# Designing a minibinder against a Fic protein

The target is Filamentation induced by cAMP protein Fic, from Eubacteriales.

Target sequence: MILTRNRETKVLLEDGLTIGGRSLRDVLEAVGHAKAYEFMFTLLKSRRIDEEVVLYMHRLFYWNIEPDYAGRYRDIQVIITGSHYSTTPPDRLDKEMRGLFEWVSKKRERFHPVEFAAELHRRCVFIHPFKDGNGRVARLLVNLALIQDGYLPAVIPPILRKDYVSLLERAHREAHDFIEFIAERELESQKEILRLFQIPFPKMESGMSGMEMK

Starting binder: MKSEFSKYEEKFRRADEINKIIQEAIEKPADNPEVHQLIMEKIPNSELEKVLVKIFQKEIKKIKDPAERLRLRAIFLLMMKTFRNDLKAKDD

Computed backbone of the complex, before any changes:
Amino acid sequence: MILTRNRETKVLLEDGLTIGGRSLRDVLEAVGHAKAYEFMFTLLKSRRIDEEVVLYMHRLFYWNIEPDYAGRYRDIQVIITGSHYSTTPPDRLDKEMRGLFEWVSKKRERFHPVEFAAELHRRCVFIHPFKDGNGRVARLLVNLALIQDGYLPAVIPPILRKDYVSLLERAHREAHDFIEFIAERELESQKEILRLFQIPFPKMESGMSGMEMK
Amino acid sequence: MKSEFSKYEEKFRRADEINKIIQEAIEKPADNPEVHQLIMEKIPNSELEKVLVKIFQKEIKKIKDPAERLRLRAIFLLMMKTFRNDLKAKDD
């Protein structure tokens, strides 16, 4: 293959990635994700989460896959398979996304960092501003918000995917269980890091009376 | 209703407590090469993940403070798991 001379082709060949060992789409998705994560790392020292951040994350995710839609709000109505709720009509997306970022700028300090991250996720996916990739953007925003506030990323493993989707659907009516789910994922991340440092995970005695603490 | 508030507010307090413990642990052993190496050994590094690993390593080299590098390595480990999970999901 004579394409080994440019940086992106060289990375694919030198790192053992091949078109024959993986579909081209899988490789391009991985590159897009990596670029979006690289962009997120430029934001870790700030508290910036605004429209430009969200649009650029989506652009990086989709530039190599569907460039006509990358970094742009959808102009068509879409349906979330398995949901009983409609997504935002396209002609209202600009207004709803503006409202989301006004909420971020004005209300973030009123929430616990984990609660804010969960609410940011929930509100973003309920607007559903993109043709595709709304979950990926929302999950990256959760982790950006957590890291900006000094917490660890929350990881949602595949075995919990069904629970995660179910909790989001129920969060149209009541968000408490979804917020608790994100908190549990943060605690699991914390547990994993303590384990790597060989520090015992602190146990709290639930149900103990305050008299025992005195 | 009150028990639901109490339950996730308790999880917030617990996350705050543990976050402080982790920050203290990062600051105290941050210049210990064995801890940095242990974390790097846990980061997934399959073919698809190699692109992101190179980006992580480049970002770490920009940072001189050992505590900040150790914190960033922990973040990379967890973000690599999210990266792998997102690529497997294929739903959005």
């Amino acid at each position: 293959m004579i394409l080994t001379r440019n940086r992106e082709t060289k990375v694919l060949l030198e790192d053992g990635l091949t078109i024959g060992g993986r579909s081209l789409r899988d490789v391009l998705e991985a590159v897009g994700h990596a670029k979006a994560y690289e962009f997120m790392f430029t934001l870790l020292k700030s508290r910036r989460i605004d429209e430009e951040v969200v649009l650029y994350m989506h652009r990086l995710f989709y530039w190599n896959i569907e460039p006509d839609y990358a970094g742009r709000y959808r102009d068509i109505q879409v349906i979330i398979t398995g949901s009983h709720y409609s997504t935002t009509p396209p002609d209202r997306l600009d207004k709803e996304m503006r409202g989301l970022f006004e909420w971020v700028s004005k209300k973030r300090e009123r929430f616990h960092p984990v609660e804010f991250a969960a609410e940011l996720h929930r509100r973003c996916v309920f607007i559903h501003p993109f043709k595709d990739g709304n979950g990926r953007v929302a999950r990256l925003l959760v982790n950006l918000a957590l890291i900006q506030d000094g917490y660890l990323p929350a990881v949602i493993p595949p075995i919990l995917r069904k629970d995660y989707v179910s909790l989001l659907e129920r969060a149209h009516r009541e968000a408490h269980d979804f917020i608790e789910f994100i908190a549990e994922r943060e605690l699991e991340s914390q547990k994993e890091i303590l384990r790597l440092f060989q520090i015992p995970f602190p146990k709290m005695e639930s149900g103990m009376s305050g008299m025992e603490m005195k | 209703m009150k028990s639901e508030f109490s339950k996730y507010e308790e999880k917030f307090r617990r996350a705050d407590e543990i976050n402080k413990i982790i920050q203290e642990a990062i600051e105290k052993p941050a210049d210990n090469p064995e801890v940095h190496q242990l974390i790097m050994e846990k980061i997934p590094n399959s073919e698809l993940e190699k692109v992101l690993v190179k980006i992580f390593q480049k970002e770490i080299k920009k940072i001189k403070d050992p505590a900040e590098r150790l914190r960033l390595r922990a973040i990379f480990l967890l973000m690599m798991k999210t990266f792998r999970n997102d690529l497997k999901a294929k739903d959005d």

All structures and outcomes here are computed predictions, plausible but untested by experiment.

## Trial 1

Binder I18 rests against target Q190, L194, F201 and P202, while A25 meets target F197 and F76 meets target F41. What happens with I18H, A25W and F76V together?

Result: Computed binding holds about level, so the starting design remains the baseline. H18 hydrogen-bonds to target Q190 but leaves F201 and P202, W25 adds target I199, and V76 still reaches target F41. Gains and losses may cancel.

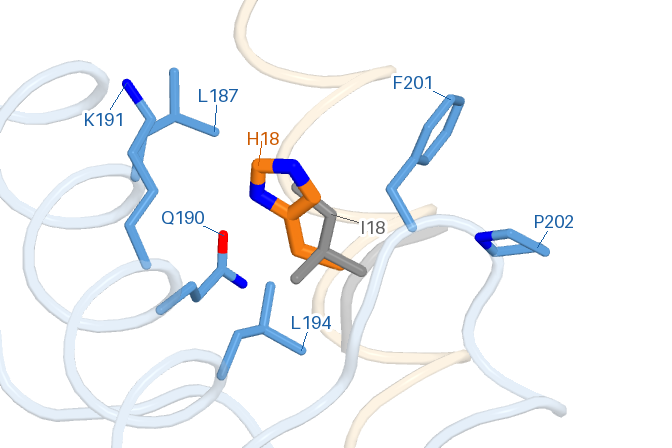
I18H near target Q190, L194 and F201, with the old side chain gray, the new one orange and target residues blue. Throughout, dashed lines are the polar contacts of just the one model drawn; only those that persist from model to model count as bonds in the text.

## Trial 2

Binder E10 and L38 only graze target M204 and L196, respectively, whereas L48 lies against target R22, V27 and A30. What do E10D, L38V and L48Y do?

Result: There is little change in computed binding, and the baseline stays. Y48 keeps leucine's neighbors and hydrogen-bonds to target R22, but an exposed bond may gain little when water competes for it.

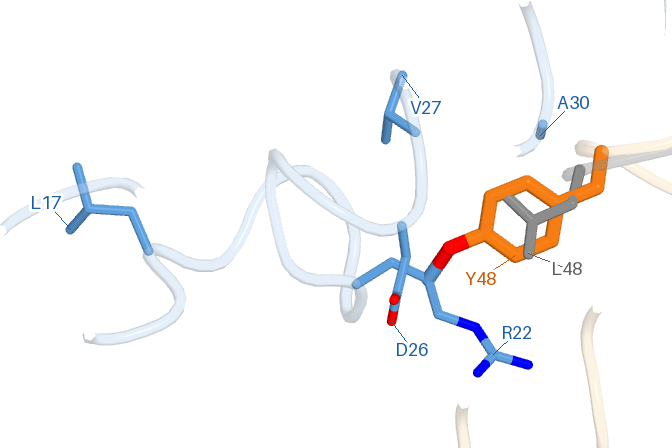
L48Y beside target R22, V27 and A30.

## Trial 3

Binder E4 brushes target H176, Y8 covers target H176, I179 and E180, and R13 has no lasting partner. How do E4N, Y8L and R13Q fare?

Result: Computed binding is much the same, and none is kept. The backbone of N4 hydrogen-bonds to target H176. L8 retains tyrosine's partners, suggesting that this patch needs no ring.

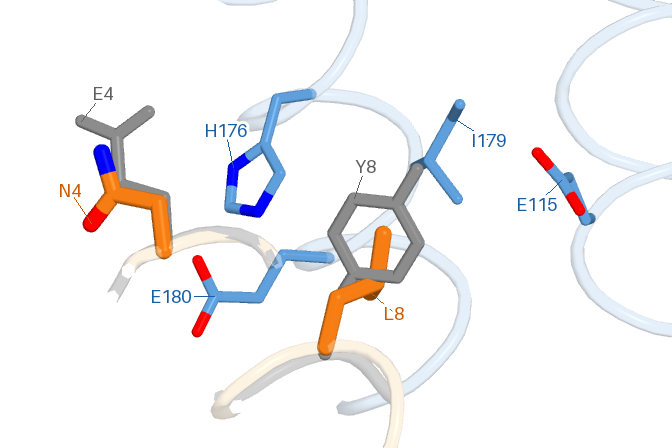
Y8L and E4N near target H176, I179 and E180.

## Trial 4

Binder L48 touches target R22, V27 and A30. On helix 4, D86 forms a salt bridge with target R139, and L87 meets target E29, A30 and H33. What follows from L48A, D86F and L87Y?

Result: The baseline stands, as computed binding hardly moves. A48 loses contact, F86 trades the salt bridge for target H33 and R136, and Y87 hydrogen-bonds to target R22. The rings may make up for the losses.

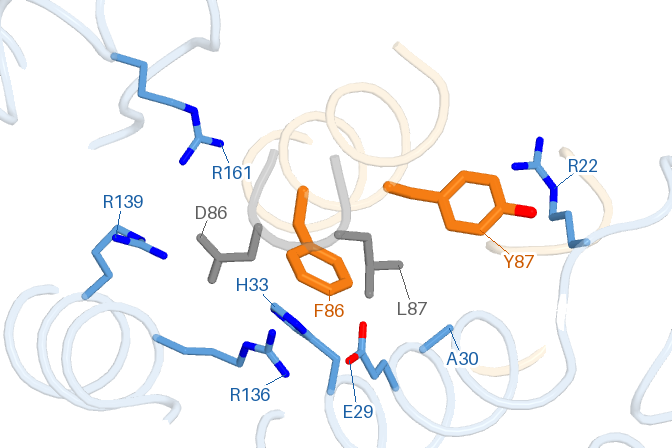
L87Y and D86F among target R22, H33, R136 and R139.

## Trial 5

Binder N32 sits in a loop without a regular target contact. Does N32L matter?

Result: Computed binding goes up, and N32L enters the baseline. Leucine joins binder A25, I26, V35 and L70 around target F197, probably burying more of that nonpolar ring than asparagine can.

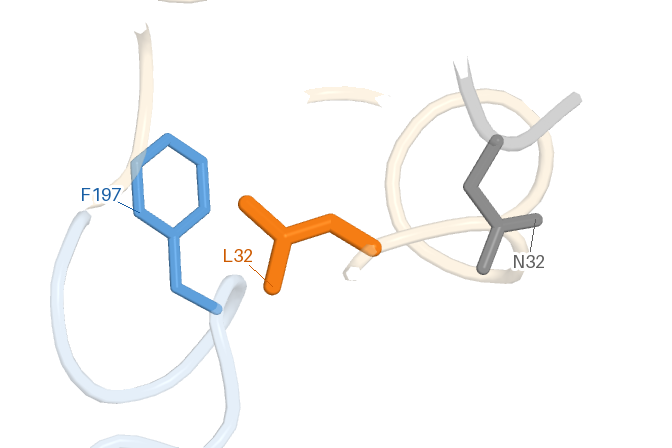
N32L beside target F197, with the old binder overlaid on the new pose.

## Trial 6

Binder Y8 contacts target H176, I179 and E180. K11 lies along target E180, A183 and L187 and pairs with E184, while L87 meets target E29, A30 and H33. What about Y8K, K11V and L87Y?

Result: Computed binding stays roughly even, and the mutations are dropped. V11 retains only target A183, and Y87 keeps leucine's partners. A new salt bridge from K8 to target E115 may offset the lost contacts.

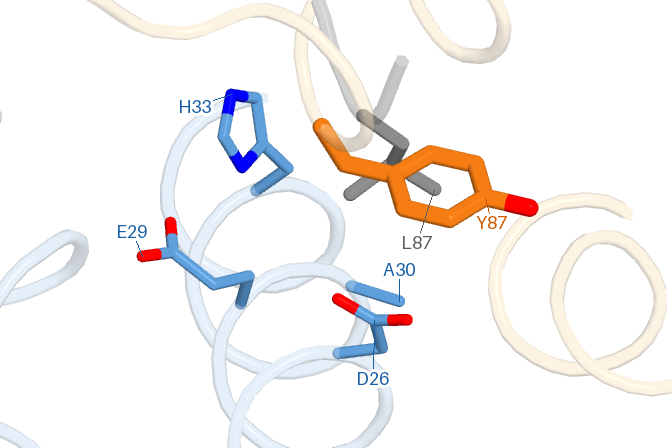
L87Y near target E29, A30 and H33.

## Trial 7

On helix 4, binder M79 nestles among target Y37, M40, N143 and P153. How does M79L compare?

Result: With computed binding essentially unchanged, methionine stays. Leucine additionally reaches target F41 and I147, yet either side chain seems to fill this largely nonpolar pocket adequately.

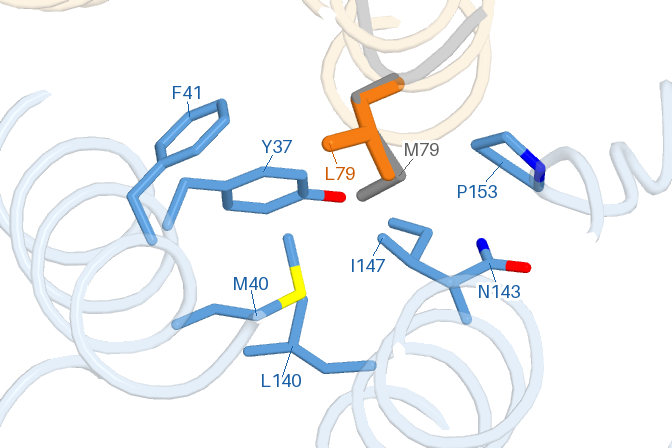
M79L among target Y37, M40, F41, I147 and P153.

## Trial 8

Binder L78 touches target L152, P153, V155, S189 and I193, and M79 occupies the neighboring pocket. N85 hydrogen-bonds to the backbone of target I156 and touches P158. What do L78F, M79L and N85Y bring?

Result: Computed binding goes up, and all three join the baseline. F78 adds target E192, L79 again adds target F41 and I147, and Y85 lies over target V155, P157 and P158. Aromatic rings suit such proline-rich surfaces. Since M79L alone changes little, one or both rings probably contribute, though neither is tested separately.

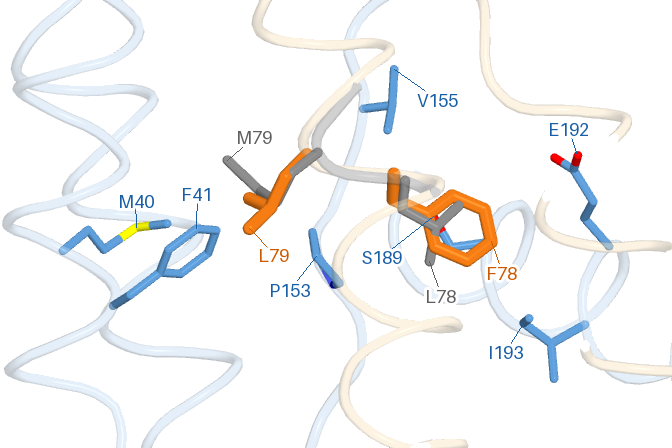
L78F and M79L near target F41, P153, V155 and I193.

## Trial 9

Binder E9 and R13 on helix 1 and H36 on helix 2 all lack persistent target contacts. What would you expect from E9S, R13L and H36M?

Result: Computed binding goes down, so the set is discarded. The pose shifts: S9 meets target H112, and L13 reaches target Q190, L194 and F201 through K203. Meanwhile, binder Y8 loses target H176 and I179. The new leucine may draw helix 1 out of place as it becomes buried.

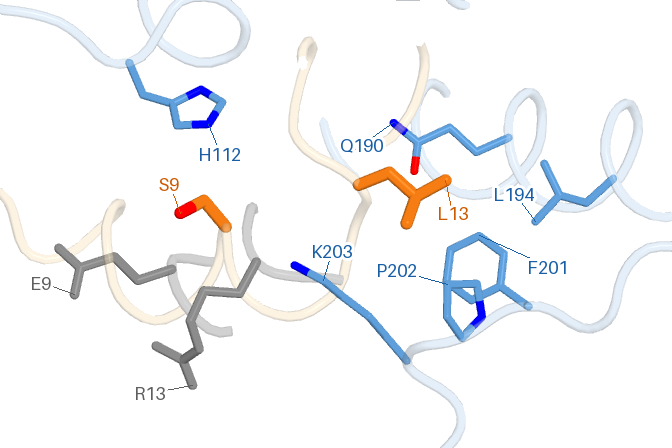
R13L and E9S near target H112, Q190 and F201, with the old binder overlaid on the new pose.

## Trial 10

In the baseline, binder E9 stays clear of the target. What does E9S do alone?

Result: Computed binding is about the same, and E9 remains. Serine finds no lasting partner either. The previous drop therefore probably involves R13L, H36M or the combination.

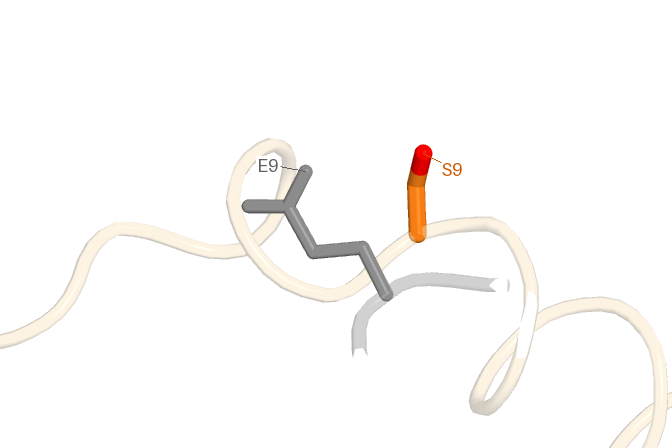
E9S, with no target residue close enough to draw.

## Trial 11

In the binder's tail, D91 forms a salt bridge with target R161. What is the effect of D91I?

Result: Little happens to computed binding, and the baseline holds. The bridge disappears and I91 finds no stable replacement, suggesting that this probably flexible pairing contributes little.

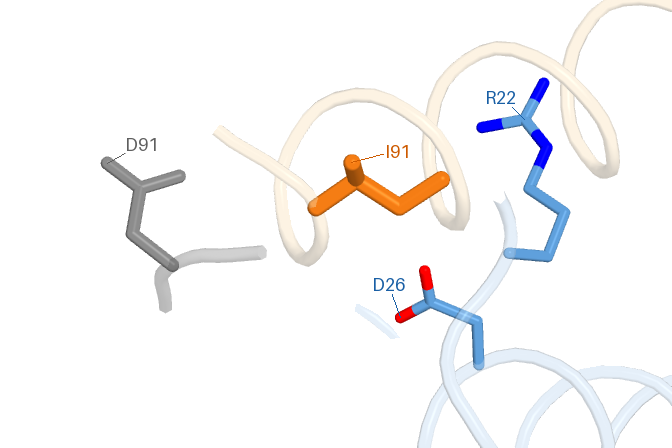
D91I with target R22 and D26, the old binder overlaid on the new pose.

## Trial 12

Binder R14 stretches along target L187 and F201 and hydrogen-bonds to the backbone of P202 and K203. How does R14S fare?

Result: This mutation sends computed binding down, so arginine stays. Serine merely grazes target Y151, and is probably too short to supply either arginine's nonpolar contact or its hydrogen bonds.

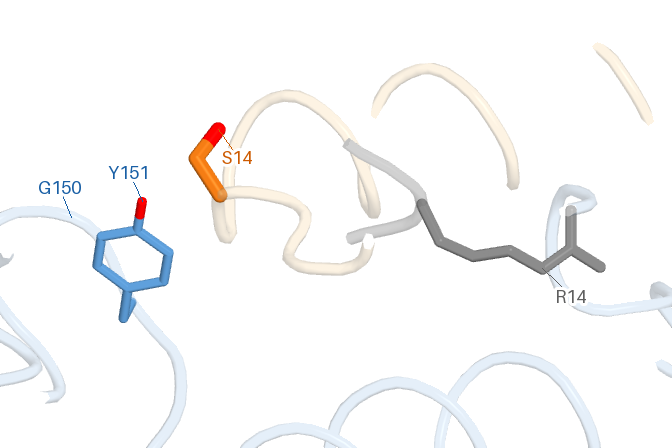
R14S with target G150 and Y151, the old binder overlaid on the new pose.

## Trial 13

Binder F12 sits among target H112, V114, E115, I179 and A183. What does F12L change?

Result: Computed binding holds steady, and F12 is retained. Leucine keeps only target H112 and V114, while its backbone hydrogen-bonds to H112. A smaller nonpolar group apparently suffices.

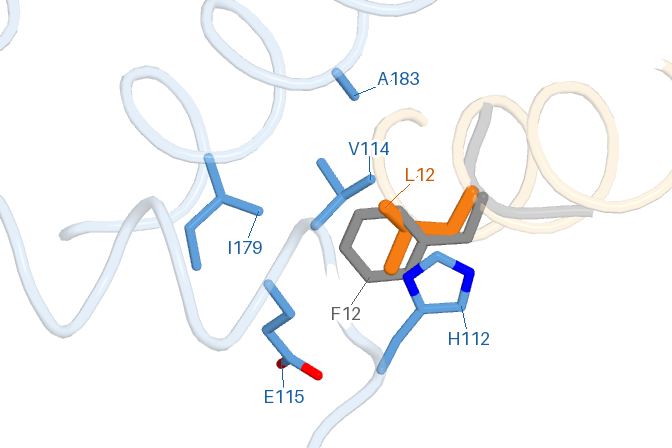
F12L among target H112, V114, I179 and A183.

## Trial 14

Binder A74 touches target I193, F78 fills the patch around target P153, V155 and E192, and K90 skims target D26. Where do A74P, F78L and K90R lead?

Result: Computed binding goes down, and none is adopted. P74 adds target F197 and R90 forms salt bridges with target D26 and E29, but L78 loses target E192. Proline may strain helix 4, and removing the ring may also cost something; the effects cannot be separated.

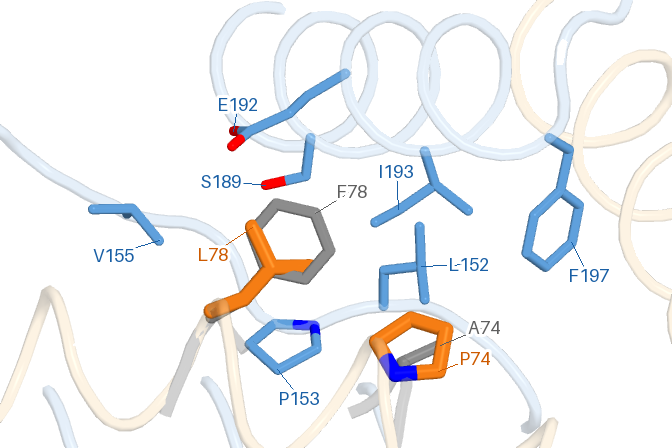
F78L and A74P near target V155, E192, I193 and F197.

## Trial 15

Binder F5 has no firm contact in this baseline, F12 occupies the site around target V114, and D91 pairs with target R161. What comes of F5K, F12L and D91I?

Result: No clear change emerges in computed binding, so the baseline continues. K5 stays free, L12 again holds target H112 and V114, and I91 touches target R161 while its backbone hydrogen-bonds to target R139. This fits the tolerance of F12L and D91I individually.

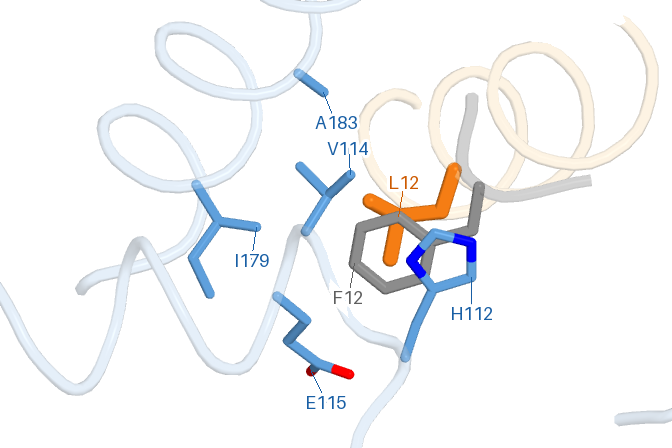
F12L beside target H112, V114 and E115.

## Trial 16

Binder A25, on helix 1, faces target F197. What happens with A25Q?

Result: Computed binding goes down, and alanine stays. Glutamine adds target I199, but binder R14 and Q23 lose hydrogen bonds to the target backbone at K203 and G150. Tryptophan is tolerated here in trial 1, albeit with other mutations, so a polar amide on a nonpolar patch seems a likelier cause than size.

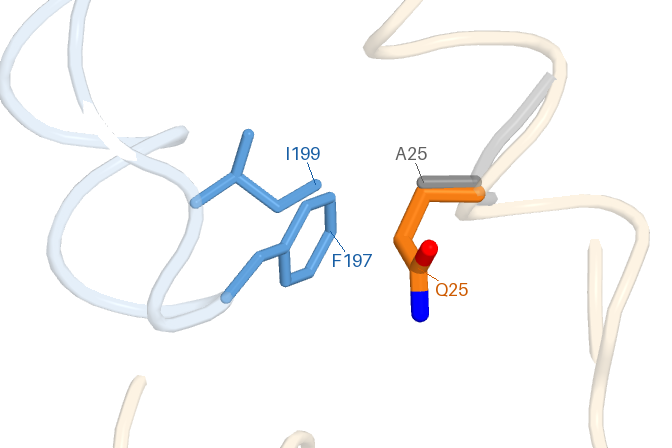
A25Q beside target F197 and I199.

## Trial 17

Binder I18 contacts target Q190, L194, F201 and P202. How does the site respond to I18W?

Result: Computed binding ends up about even, leaving I18 in place. Tryptophan gains target L187 and K191 but leaves F201, and binder R14 loses its hydrogen bonds to target P202 and K203. The larger surface may compensate, or those bonds may matter less than arginine's other contacts.

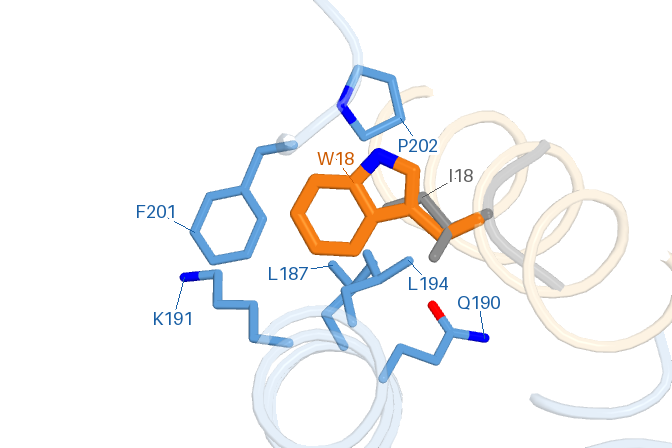
I18W among target L187, Q190, K191, L194 and P202.

## Trial 18

Binder Y8 lies against target H176, I179 and E180. Does removing its hydroxyl with Y8F make a difference?

Result: Computed binding scarcely shifts, and tyrosine remains. F8 keeps target H176 and I179 but loses E180, so the hydroxyl appears dispensable.

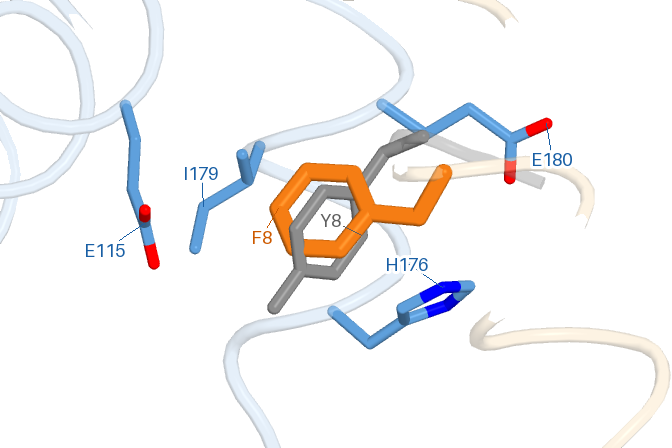
Y8F near target H176, I179 and E180.

## What this target wants from a binder

The best design carries N32L, L78F, M79L and N85Y, and its computed binding is up from the start.

Final binder: MKSEFSKYEEKFRRADEINKIIQEAIEKPADLPEVHQLIMEKIPNSELEKVLVKIFQKEIKKIKDPAERLRLRAIFLFLMKTFRYDLKAKDD

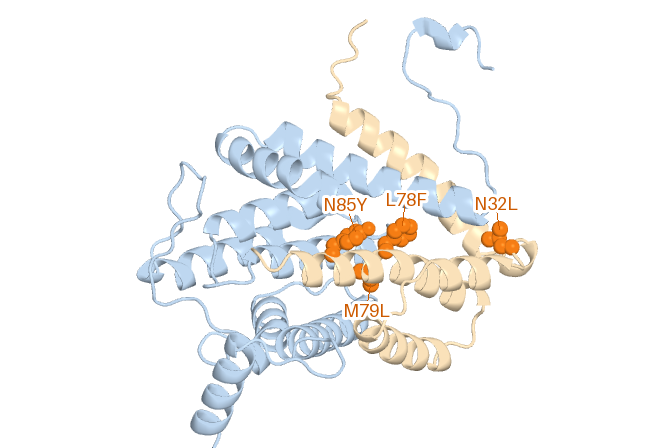
The final complex, with the target pale blue, the binder pale orange and side chains that differ from the start as orange spheres.

The predictions favor nonpolar cover around target F197, with leucine at binder position 32 and alanine rather than glutamine at 25. On binder helix 4, they favor F78, L79 and Y85 as a set: rings along target P153 to P158, and a nonpolar chain in the pocket by target Y37 and M40. On helix 1, they favor the long reach of binder R14 toward target L187 and F201 through K203. Binder positions 8, 12 and 18 also line the interface but accept several side chains.

The predictions argue against serine at binder position 14 and, less certainly, against proline at 74 or leucine at 13. Extra contacts alone do not reliably raise computed binding.